A binder at this site faced a mixed chemical problem: a largely helical surface where aromatic and aliphatic side chains, which favor burial, lay among charged ones, which are costly to strip of water. The target was a bacterial polymerase beta nucleotidyltransferase domain-containing protein, and the binder a nanobody. All structures and binding effects here were model predictions, and experiments might show otherwise.

Target sequence: MDAAAHPALARLVALGGQDPDVLAVLLFGSRARGEASPESDIDVCLVLAGEPRSDLERAQKRLDYLAYSDLDVAVFQSLPLHIRSRVLKEGQVLFARDEEALYDVAFRTARAWEGFRHIHRQYLDEVSRG

Starting nanobody: QVQLQESGGGLVQAGGSLRLSCAASGYTISKYYTGWYRQAPGKEREFVAAISLGGRPDYADSVKGRFTISRDNAKNTVYLQMNSLKPEDTAVYYCAALLLVRNFNMYWGQGTQVTVSS

In silico complex, binder last:
């Protein structure tokens, strides 16, 4: 993905790169999805560094980044598990401060998703039957 | 092309030991997460053990102290030493790898059967 074609994206990536709280910035492009999809309005996903933060702290970080562009920003750690899994599988990593730490986040998400995916698959099967 | 080939499964009596091997190709095991999951009939697949890029092991609570994950970087192979085996360890054991190419992907082996008789 060429960040030069998206000045607002390049600005968010640069801001993330200077912010020690941000471990990684992922591009998760808008998709034509069903109206019920929670990730349909995510353009950028911030993976925060360090120990878990409160919901308020994560919300404040999101708001700080929303003030810099009209791109929709999400905080990875605030997303539901199935959305976190999709962000990692479908998103493009634009910046990573510490690749080993990012792998730890991805591994923990994949581990949690594997334990949950059968329940989510059952849900999708029930929805597709109508 | 990532490929994972498990070996070392079989039938063993409770209290016994087995060593599983996962020969990896298409990636360098010291640069990515590689580990083991298992699935018993009628149960969900569950995490067993993994070894990080830096060689740090991680274990499920149910196997901690009995199982040891290790790797041989020269052979590009990950091992699972399973001691003090119990009938509840009976499962198909899968090698799994997490790689970042453009995005994160999980790759799986075909599995090897471990059966622990009482």
């Amino acid at each position: 993905m060429d960040a030069a074609a998206h000045p607002a994206l390049a600005r968010l990536v640069a801001l993330g790169g200077q912010d020690p709280d941000v471990l990684a910035v992922l591009l998760f492009g808008s998709r034509a999805r069903g109206e019920a999809s929670p990730e349909s309005d995510i353009d950028v996903c911030l993976v925060l560094a360090g120990e878990p933060r409160s919901d308020l702290e994560r919300a404040q970080k999101r708001l700080d980044y929303l003030a810099y562009s009209d791109l929709d920003v999400a905080v990875f750690q605030s997303l539901p598990l199935h959305i976190r899994s999709r962000v990692l599988k479908e998103g493009q990593v634009l910046f990573a401060r510490d690749e080993e730490a990012l792998y730890d986040v991805a591994f923990r998400t994949a581990r949690a998703w594997e334990g949950f995916r059968h329940i989510h698959r059952q849900y999708l099967d029930e929805v597709s039957r109508g | 092309q990532v490929q994972l080939q498990e070996s070392g499964g079989g039938l063993v009596q409770a209290g016994g030991s087995l060593r599983l091997s996962c020969a990896a190709s298409g990636y360098t095991i010291s640069k990515y997460y590689t580990g083991w999951y298992r699935q018993a009939p009628g149960k969900e697949r569950e995490f067993v053990a993994a070894i990080s890029l830096g060689g740090r092991p991680d274990y499920a609570d149910s196997v901690k102290g009995r199982f040891t994950i290790s790797r041989d970087n020269a052979k590009n192979t990950v091992y699972l030493q399973m001691n003090s085996l119990k009938p509840e360890d009976t499962a198909v054991y899968y090698c799994a790898a997490l790689l970042l190419v453009r995005n994160f992907n999980m790759y799986w082996g075909q599995g090897t059967q471990v059966t622990v008789s009482s």

Numbering ran sequentially along each chain, not by an antibody scheme. Residues are the binder's unless marked as the target's. Each mutant was made from the best design so far, the incumbent, and compared with it.

The first mutant put lysine in place of Asn103 and glutamine in place of Phe104, in CDR3. Asn103 had hydrogen-bonded to the backbone of target Lys89. Phe104 had lain against target Leu88, Leu102, Tyr103 and Ala106, bonding backbone to backbone with that Leu88. In the prediction, the pair rendered the binder far less sticky. It could not be placed reliably, perhaps because glutamine was a poor substitute for a ring in nonpolar surroundings.

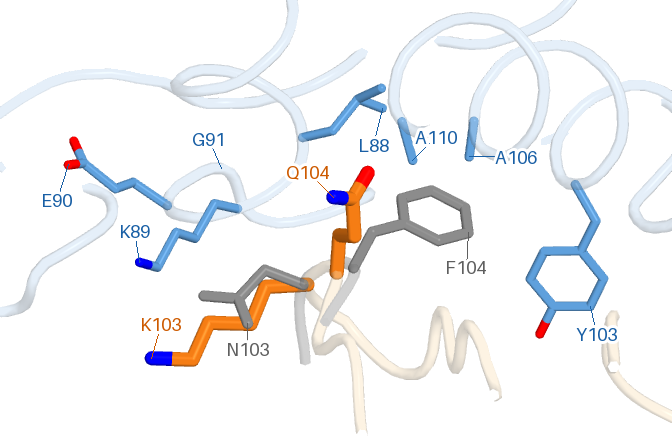
Glutamine in place of Phe104 and lysine in place of Asn103 are shown near target Leu88, Lys89 and Tyr103, with old side chains gray, new ones orange and target residues blue. Here and below, any dashes link polar atoms that lie close in one sampled model; only those that persist from model to model count as bonds in the text.

The same contacts were at stake with tyrosine in place of Asn103 and leucine in place of Phe104. According to the model, these greatly decreased binding, again leaving the pose uncertain. Keeping position 104 hydrophobic was not enough, so the ring's shape, the small asparagine, or both probably mattered.

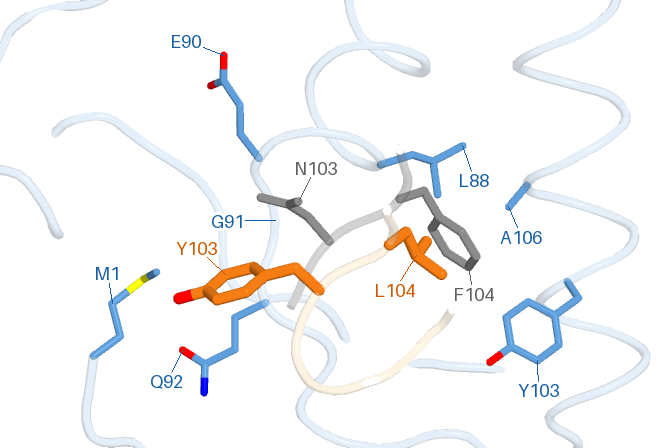
Leucine in place of Phe104 and tyrosine in place of Asn103 are shown near target Leu88, Gln92 and Tyr103.

Next came serine in place of Gly54, which had grazed target Glu100 from CDR2, and arginine in place of Leu100, which had rested on target Val93 and Tyr103. Of the two designs, the better predicted binder was the mutant, which became the incumbent. Ser54 hydrogen-bonded to target Glu100, while Arg100 formed a salt bridge with target Glu99 and kept the backbone bond to target Tyr103. Either new partner for an acid could have helped.

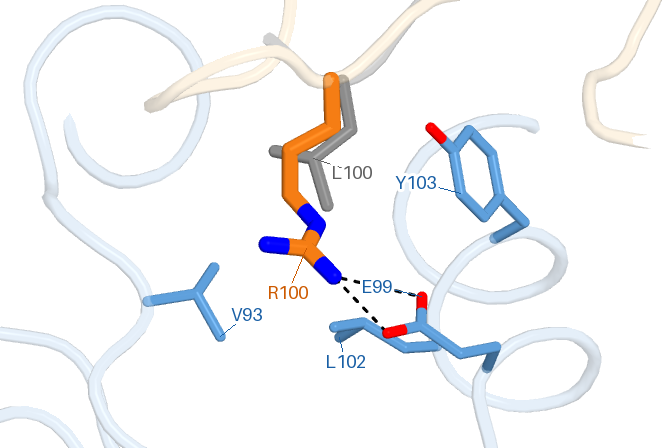
Arginine in place of Leu100 is shown with target Val93, Glu99 and Tyr103.

Arginine in place of Lys31 and valine in place of Thr34 changed CDR1 residues that had no steady hold on the target. For predicted binding, the pair was beneficial, and it was carried forward. Arg31 only brushed target Tyr103, and Val34 made no lasting contact. Elsewhere, Arg100 settled against target Tyr103 and Met106 against target Phe107, while Tyr32 lost its contact with that tyrosine. The benefit may have been indirect.

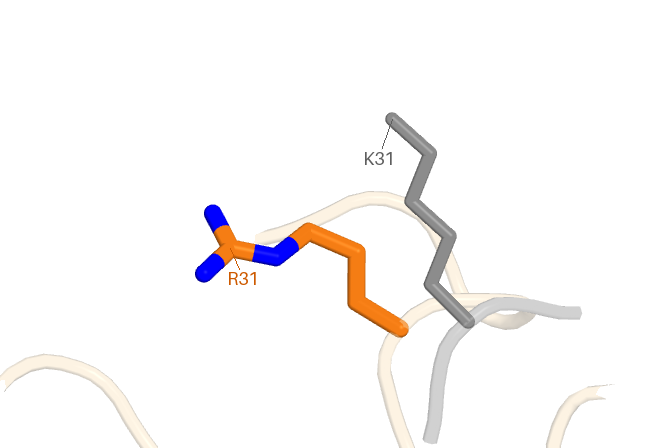
Arginine in place of Lys31 is shown with no target residue close enough to draw.

Methionine in place of Arg31, which had skimmed target Tyr103, came with leucine in place of Met106, which had leaned on target Phe107. If tested, this mutant was expected to fall far behind the incumbent. Met31 had no steady partner, while Leu106 touched target Phe107 and Ala110. Losing a positive charge near an acidic surface may have hurt, but the contacts did not explain so large a drop.

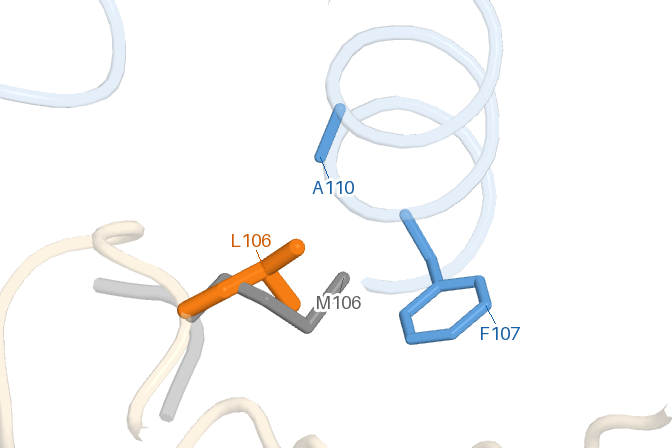
Leucine in place of Met106 is shown with target Phe107 and Ala110.

Another mutant had asparagine in place of Arg56 and tyrosine in place of both Leu99 and Arg102. In the incumbent, Arg56 formed salt bridges with target Glu100 and Asp104, Leu99 grazed target Tyr103, and Arg102 grazed target Gly91, Gln92 and Val93. These substitutions rendered the modelled binder much less sticky. The tyrosines stayed peripheral, and Asn56, short and neutral, lost both bridges. That was the likeliest cost, and a new bridge from Asp58 to target Arg108 did not make up the difference.

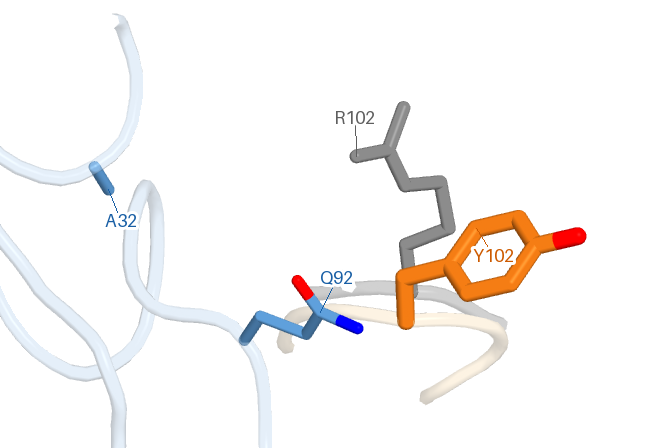
Tyrosine in place of Arg102 is shown near target Ala32 and Gln92.

Aspartate in place of both Tyr33 and Leu53 came with leucine in place of the bridging Arg56. Tyr33 had lain across target Tyr103, Asp104 and Phe107, hydrogen-bonding to the aspartate, and Leu53 had also touched target Tyr103. According to the model, binding decreased sharply, and no dependable pose emerged. Adding negative charges and removing a positive one beside the target's acids probably caused repulsion.

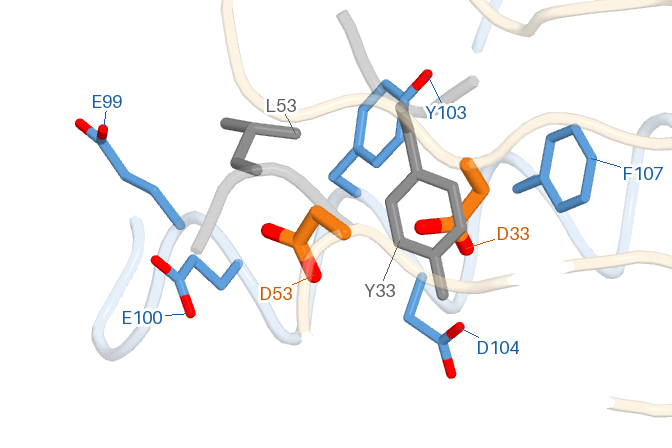
Aspartates in place of Tyr33 and Leu53 are shown near target Glu100, Tyr103, Asp104 and Phe107.

Phenylalanine in place of Tyr33, the partner of target Asp104, was combined with leucine in place of the bridging Arg56 and lysine in place of the lightly engaged Arg102. The better predicted binder was the incumbent. Phe33 kept the packing but had no hydroxyl for target Asp104. Leu56 lost the bridges, Lys102 stayed peripheral, and Asn103 lost its bond to target Lys89. Leaving the acids without these partners plausibly explained the decline.

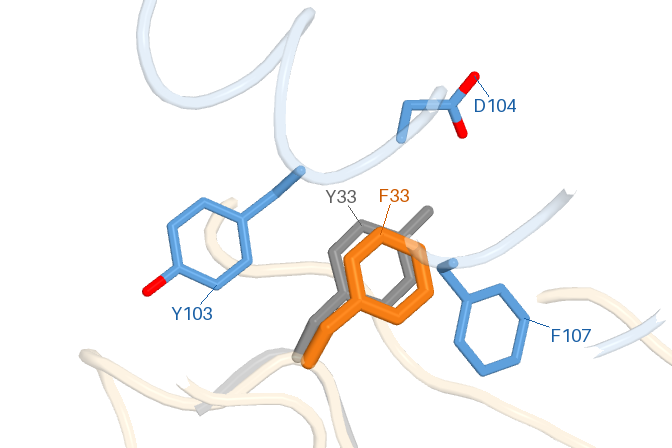
Phenylalanine in place of Tyr33 is shown with target Tyr103, Asp104 and Phe107.

Isoleucine in place of Leu98 and lysine in place of Leu99 altered neighbors in CDR3. Leu98 had nestled against target Tyr103, Ala106 and Phe107, whereas Leu99 had only skimmed that tyrosine. For computed binding, this was highly detrimental. Both positions kept their partners, and Met106 even gained target Ala110, so the contacts offered no explanation. Isoleucine's branching near the backbone, or the new charge, might have disturbed the loop.

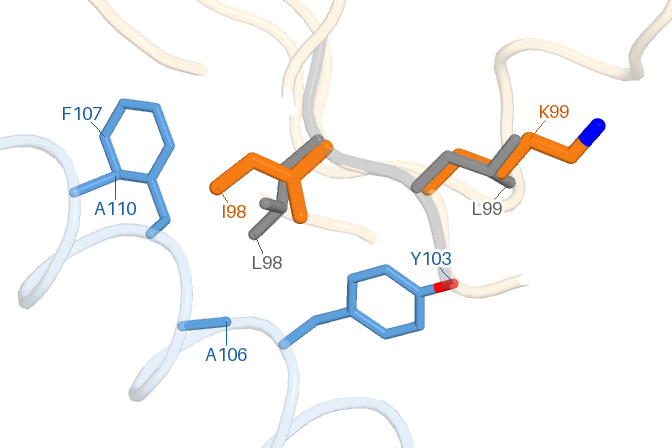
Isoleucine in place of Leu98 and lysine in place of Leu99 are shown near target Tyr103, Ala106 and Phe107.

Histidine in place of Tyr33 and alanine in place of Ser54 changed the residues that hydrogen-bonded to target Asp104 and Glu100, respectively. The mutant was expected to finish well behind the incumbent. His33 kept all of tyrosine's contacts, and Ala54 retained its backbone bond to target Glu100 but lost the side-chain bond. Leu53 and Arg56 gained contacts with that glutamate, while Phe47 left target Phe107. The missing hydroxyl or the smaller ring may have been responsible.

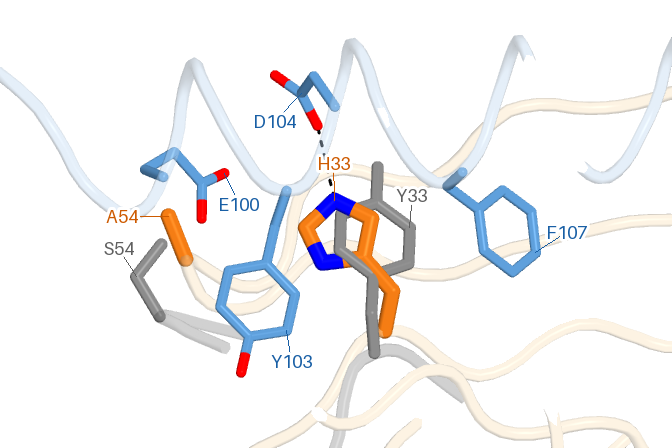
Histidine in place of Tyr33 and alanine in place of Ser54 are shown with target Glu100, Tyr103, Asp104 and Phe107.

Leucine in place of Tyr33 and phenylalanine in place of Leu98 changed residues that both touched target Tyr103 and Phe107, alongside glutamine in place of the peripheral Arg102. Together they rendered the binder far less sticky in the prediction. Leu33 lost target Asp104, Phe98 traded target Tyr103 for target Ala110, and Gln102 only brushed target Gly91. Ser52 and Arg56 also let go of target Glu100, and Arg100 stopped packing against target Tyr103, suggesting that exchanging ring and chain had unsettled the wider fit.

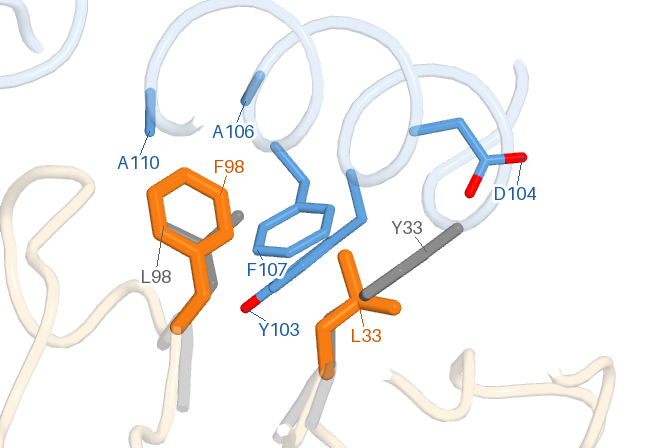
Phenylalanine in place of Leu98 and leucine in place of Tyr33 are shown with target Tyr103, Asp104, Phe107 and Ala110.

Arginine in place of Tyr33 and alanine in place of Leu53 replaced residues resting on target Tyr103, while aspartate in place of Gly35 enlarged one that had grazed target Phe107. According to the model, binding decreased greatly. Arg33 formed a salt bridge with target Asp104, but neither it nor Ala53 held target Tyr103, though Tyr32 regained it. Asp35 pressed on target Phe107, which Phe47 and Ala50 lost. A carboxylate probably made poor cover for that ring.

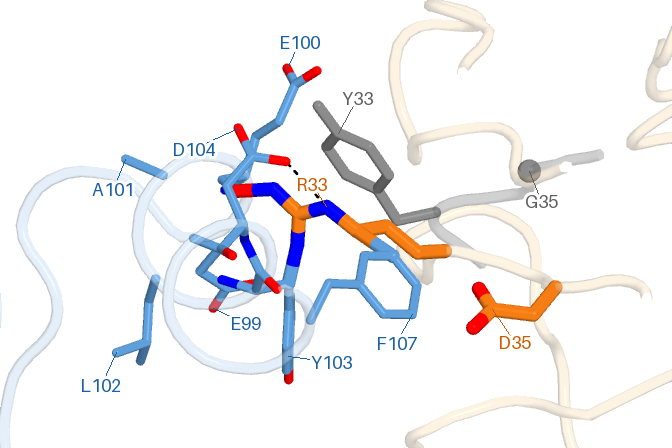
Arginine in place of Tyr33 and aspartate in place of Gly35 are shown near target Tyr103, Asp104 and Phe107.

Alanine in place of Thr28 and leucine in place of Tyr32, neither then in steady contact, came with leucine in place of Arg100, which had bridged to target Glu99. The better predicted binder was the mutant, and it became the incumbent. Ala28 and Leu32 stayed off the target. The restored Leu100 gave up the bridge but kept the packing and backbone bond. Arg102 gained a backbone bond with target Val93, while Met106 left target Phe107. Arg31 now paired with target Glu99, which may have made Arg100 dispensable.

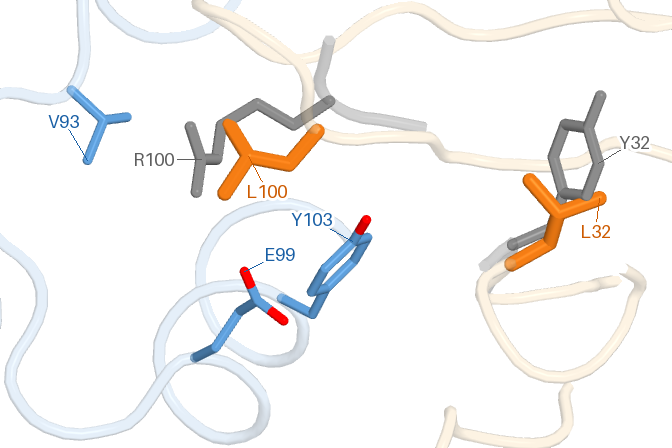
Leucine in place of both Arg100 and Tyr32 is shown near target Val93, Glu99 and Tyr103.

Isoleucine in place of Arg31, the new partner of target Glu99, came with lysine in place of Ser52, which had hydrogen-bonded to target Glu100. For predicted binding, the pair was strongly detrimental. Ile31 merely brushed target Tyr103. Lys52 bridged to target Asp104, but Arg56 lost that same partner, and Asn103 lost a bond to the backbone of target Gly91. The lysine apparently displaced an existing bridge while another was given up outright.

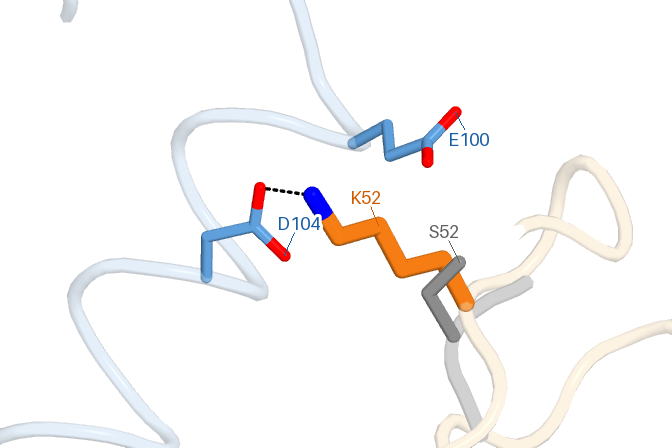
Lysine in place of Ser52 is shown with target Glu100 and Asp104.

Valine in place of Leu53 shortened a side chain touching target Tyr103. It came with leucine in place of Arg102, which by then hydrogen-bonded to target Gln92 and the backbone of target Val93. This mutant was expected to trail the incumbent badly. Its placement was too uncertain to read contacts from, though shorter reach and a lost polar side chain were both plausible causes.

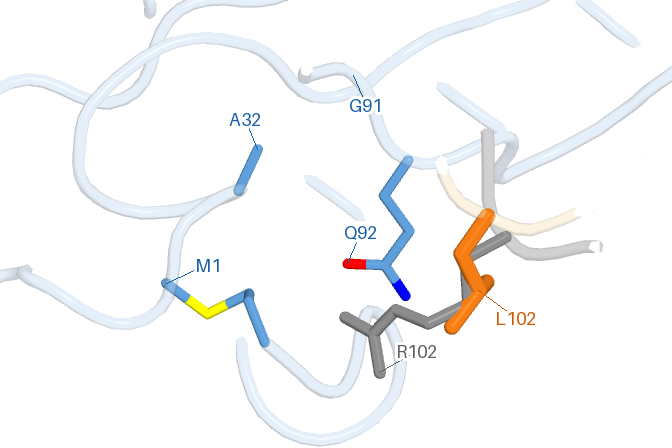
Leucine in place of Arg102 is shown near target Gly91 and Gln92.

Histidine in place of Leu53, phenylalanine in place of Leu98 and glutamine in place of Leu100 changed leucines that all touched target Tyr103. They rendered the modelled binder much less sticky. Each kept its partners and Phe98 added target Ala110, but Arg102 lost its backbone bond with target Val93. Extra bulk or polarity may have spoiled the fit, although the contacts changed little.

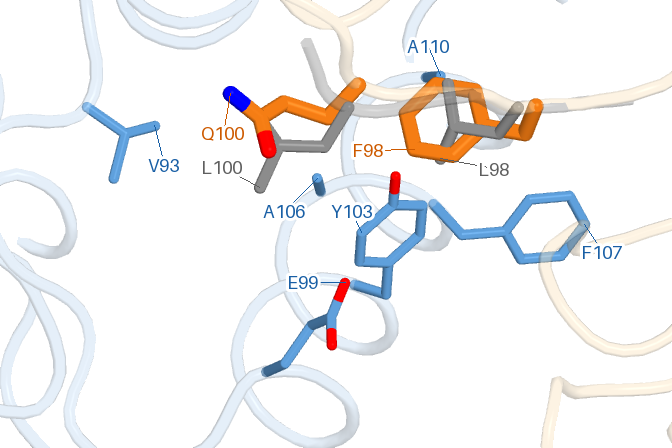
Phenylalanine in place of Leu98 and glutamine in place of Leu100 are shown with target Val93, Tyr103 and Phe107.

Serine in place of Tyr33 and leucine in place of Ser52 changed hydrogen-bond partners of target Asp104 and Glu100, respectively. According to the model, binding decreased. Ser33 only grazed the target's rings, and Ser54 and Arg56 lost their bonds to target Glu100, which Leu53 now touched. Leu52 and Asp58 moved against target Phe107, perhaps partly replacing the tyrosine's packing.

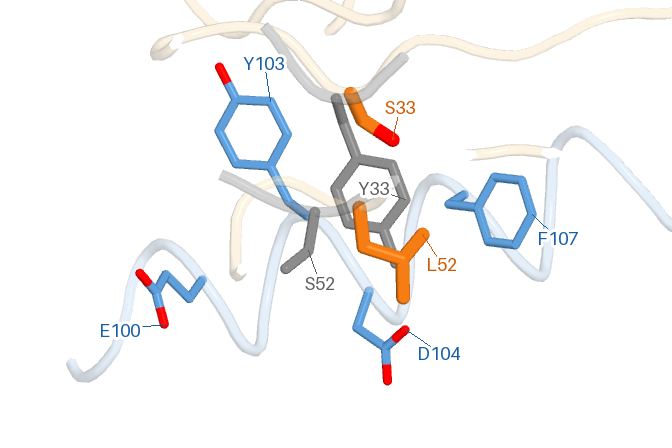
Serine in place of Tyr33 and leucine in place of Ser52 are shown with target Glu100, Tyr103, Asp104 and Phe107.

The best design overall thus carried alanine in place of Thr28, arginine in place of Lys31, leucine in place of Tyr32, valine in place of Thr34 and serine in place of Gly54. It was predicted to bind far better than the start, with a confidently modelled interface.

Final nanobody: QVQLQESGGGLVQAGGSLRLSCAASGYAISRLYVGWYRQAPGKEREFVAAISLSGRPDYADSVKGRFTISRDNAKNTVYLQMNSLKPEDTAVYYCAALLLVRNFNMYWGQGTQVTVSS

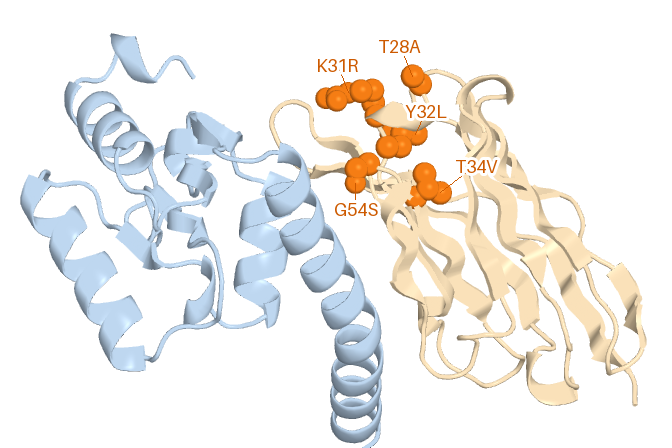
The whole final complex is shown with the target pale blue, the binder pale orange and side chains differing from the start as orange spheres.

Because substitutions always came in groups, preferences at single positions remained inferences. The predictions favored nonpolar cover for the target's Tyr103, Ala106 and Phe107, supplied by Tyr33, Phe47, Ala50, Leu53, Leu98, Leu100 and Phe104. They also favored positive charges and hydroxyls facing the acids: Arg31 for target Glu99, Ser52 and Ser54 for target Glu100, Tyr33 for target Asp104, and Arg56 for both of the latter acids. Arg102, Asn103 and Phe104 held the target's Leu88 to Val93 stretch, largely through its backbone. Asp58 paired with target Arg111, and the framework's Tyr37 and Glu44 met target Glu114 and His118, though none of those three binder residues was varied.

The predictions disfavored mutants that put carboxylates near the target's acids or rings, replaced Tyr33, Arg56 or the Asn103–Phe104 pair, reshaped Leu53 or Leu98, or enlarged Ser52. A new salt bridge was no guarantee of better predicted binding when it came at the expense of existing packing or another bridge.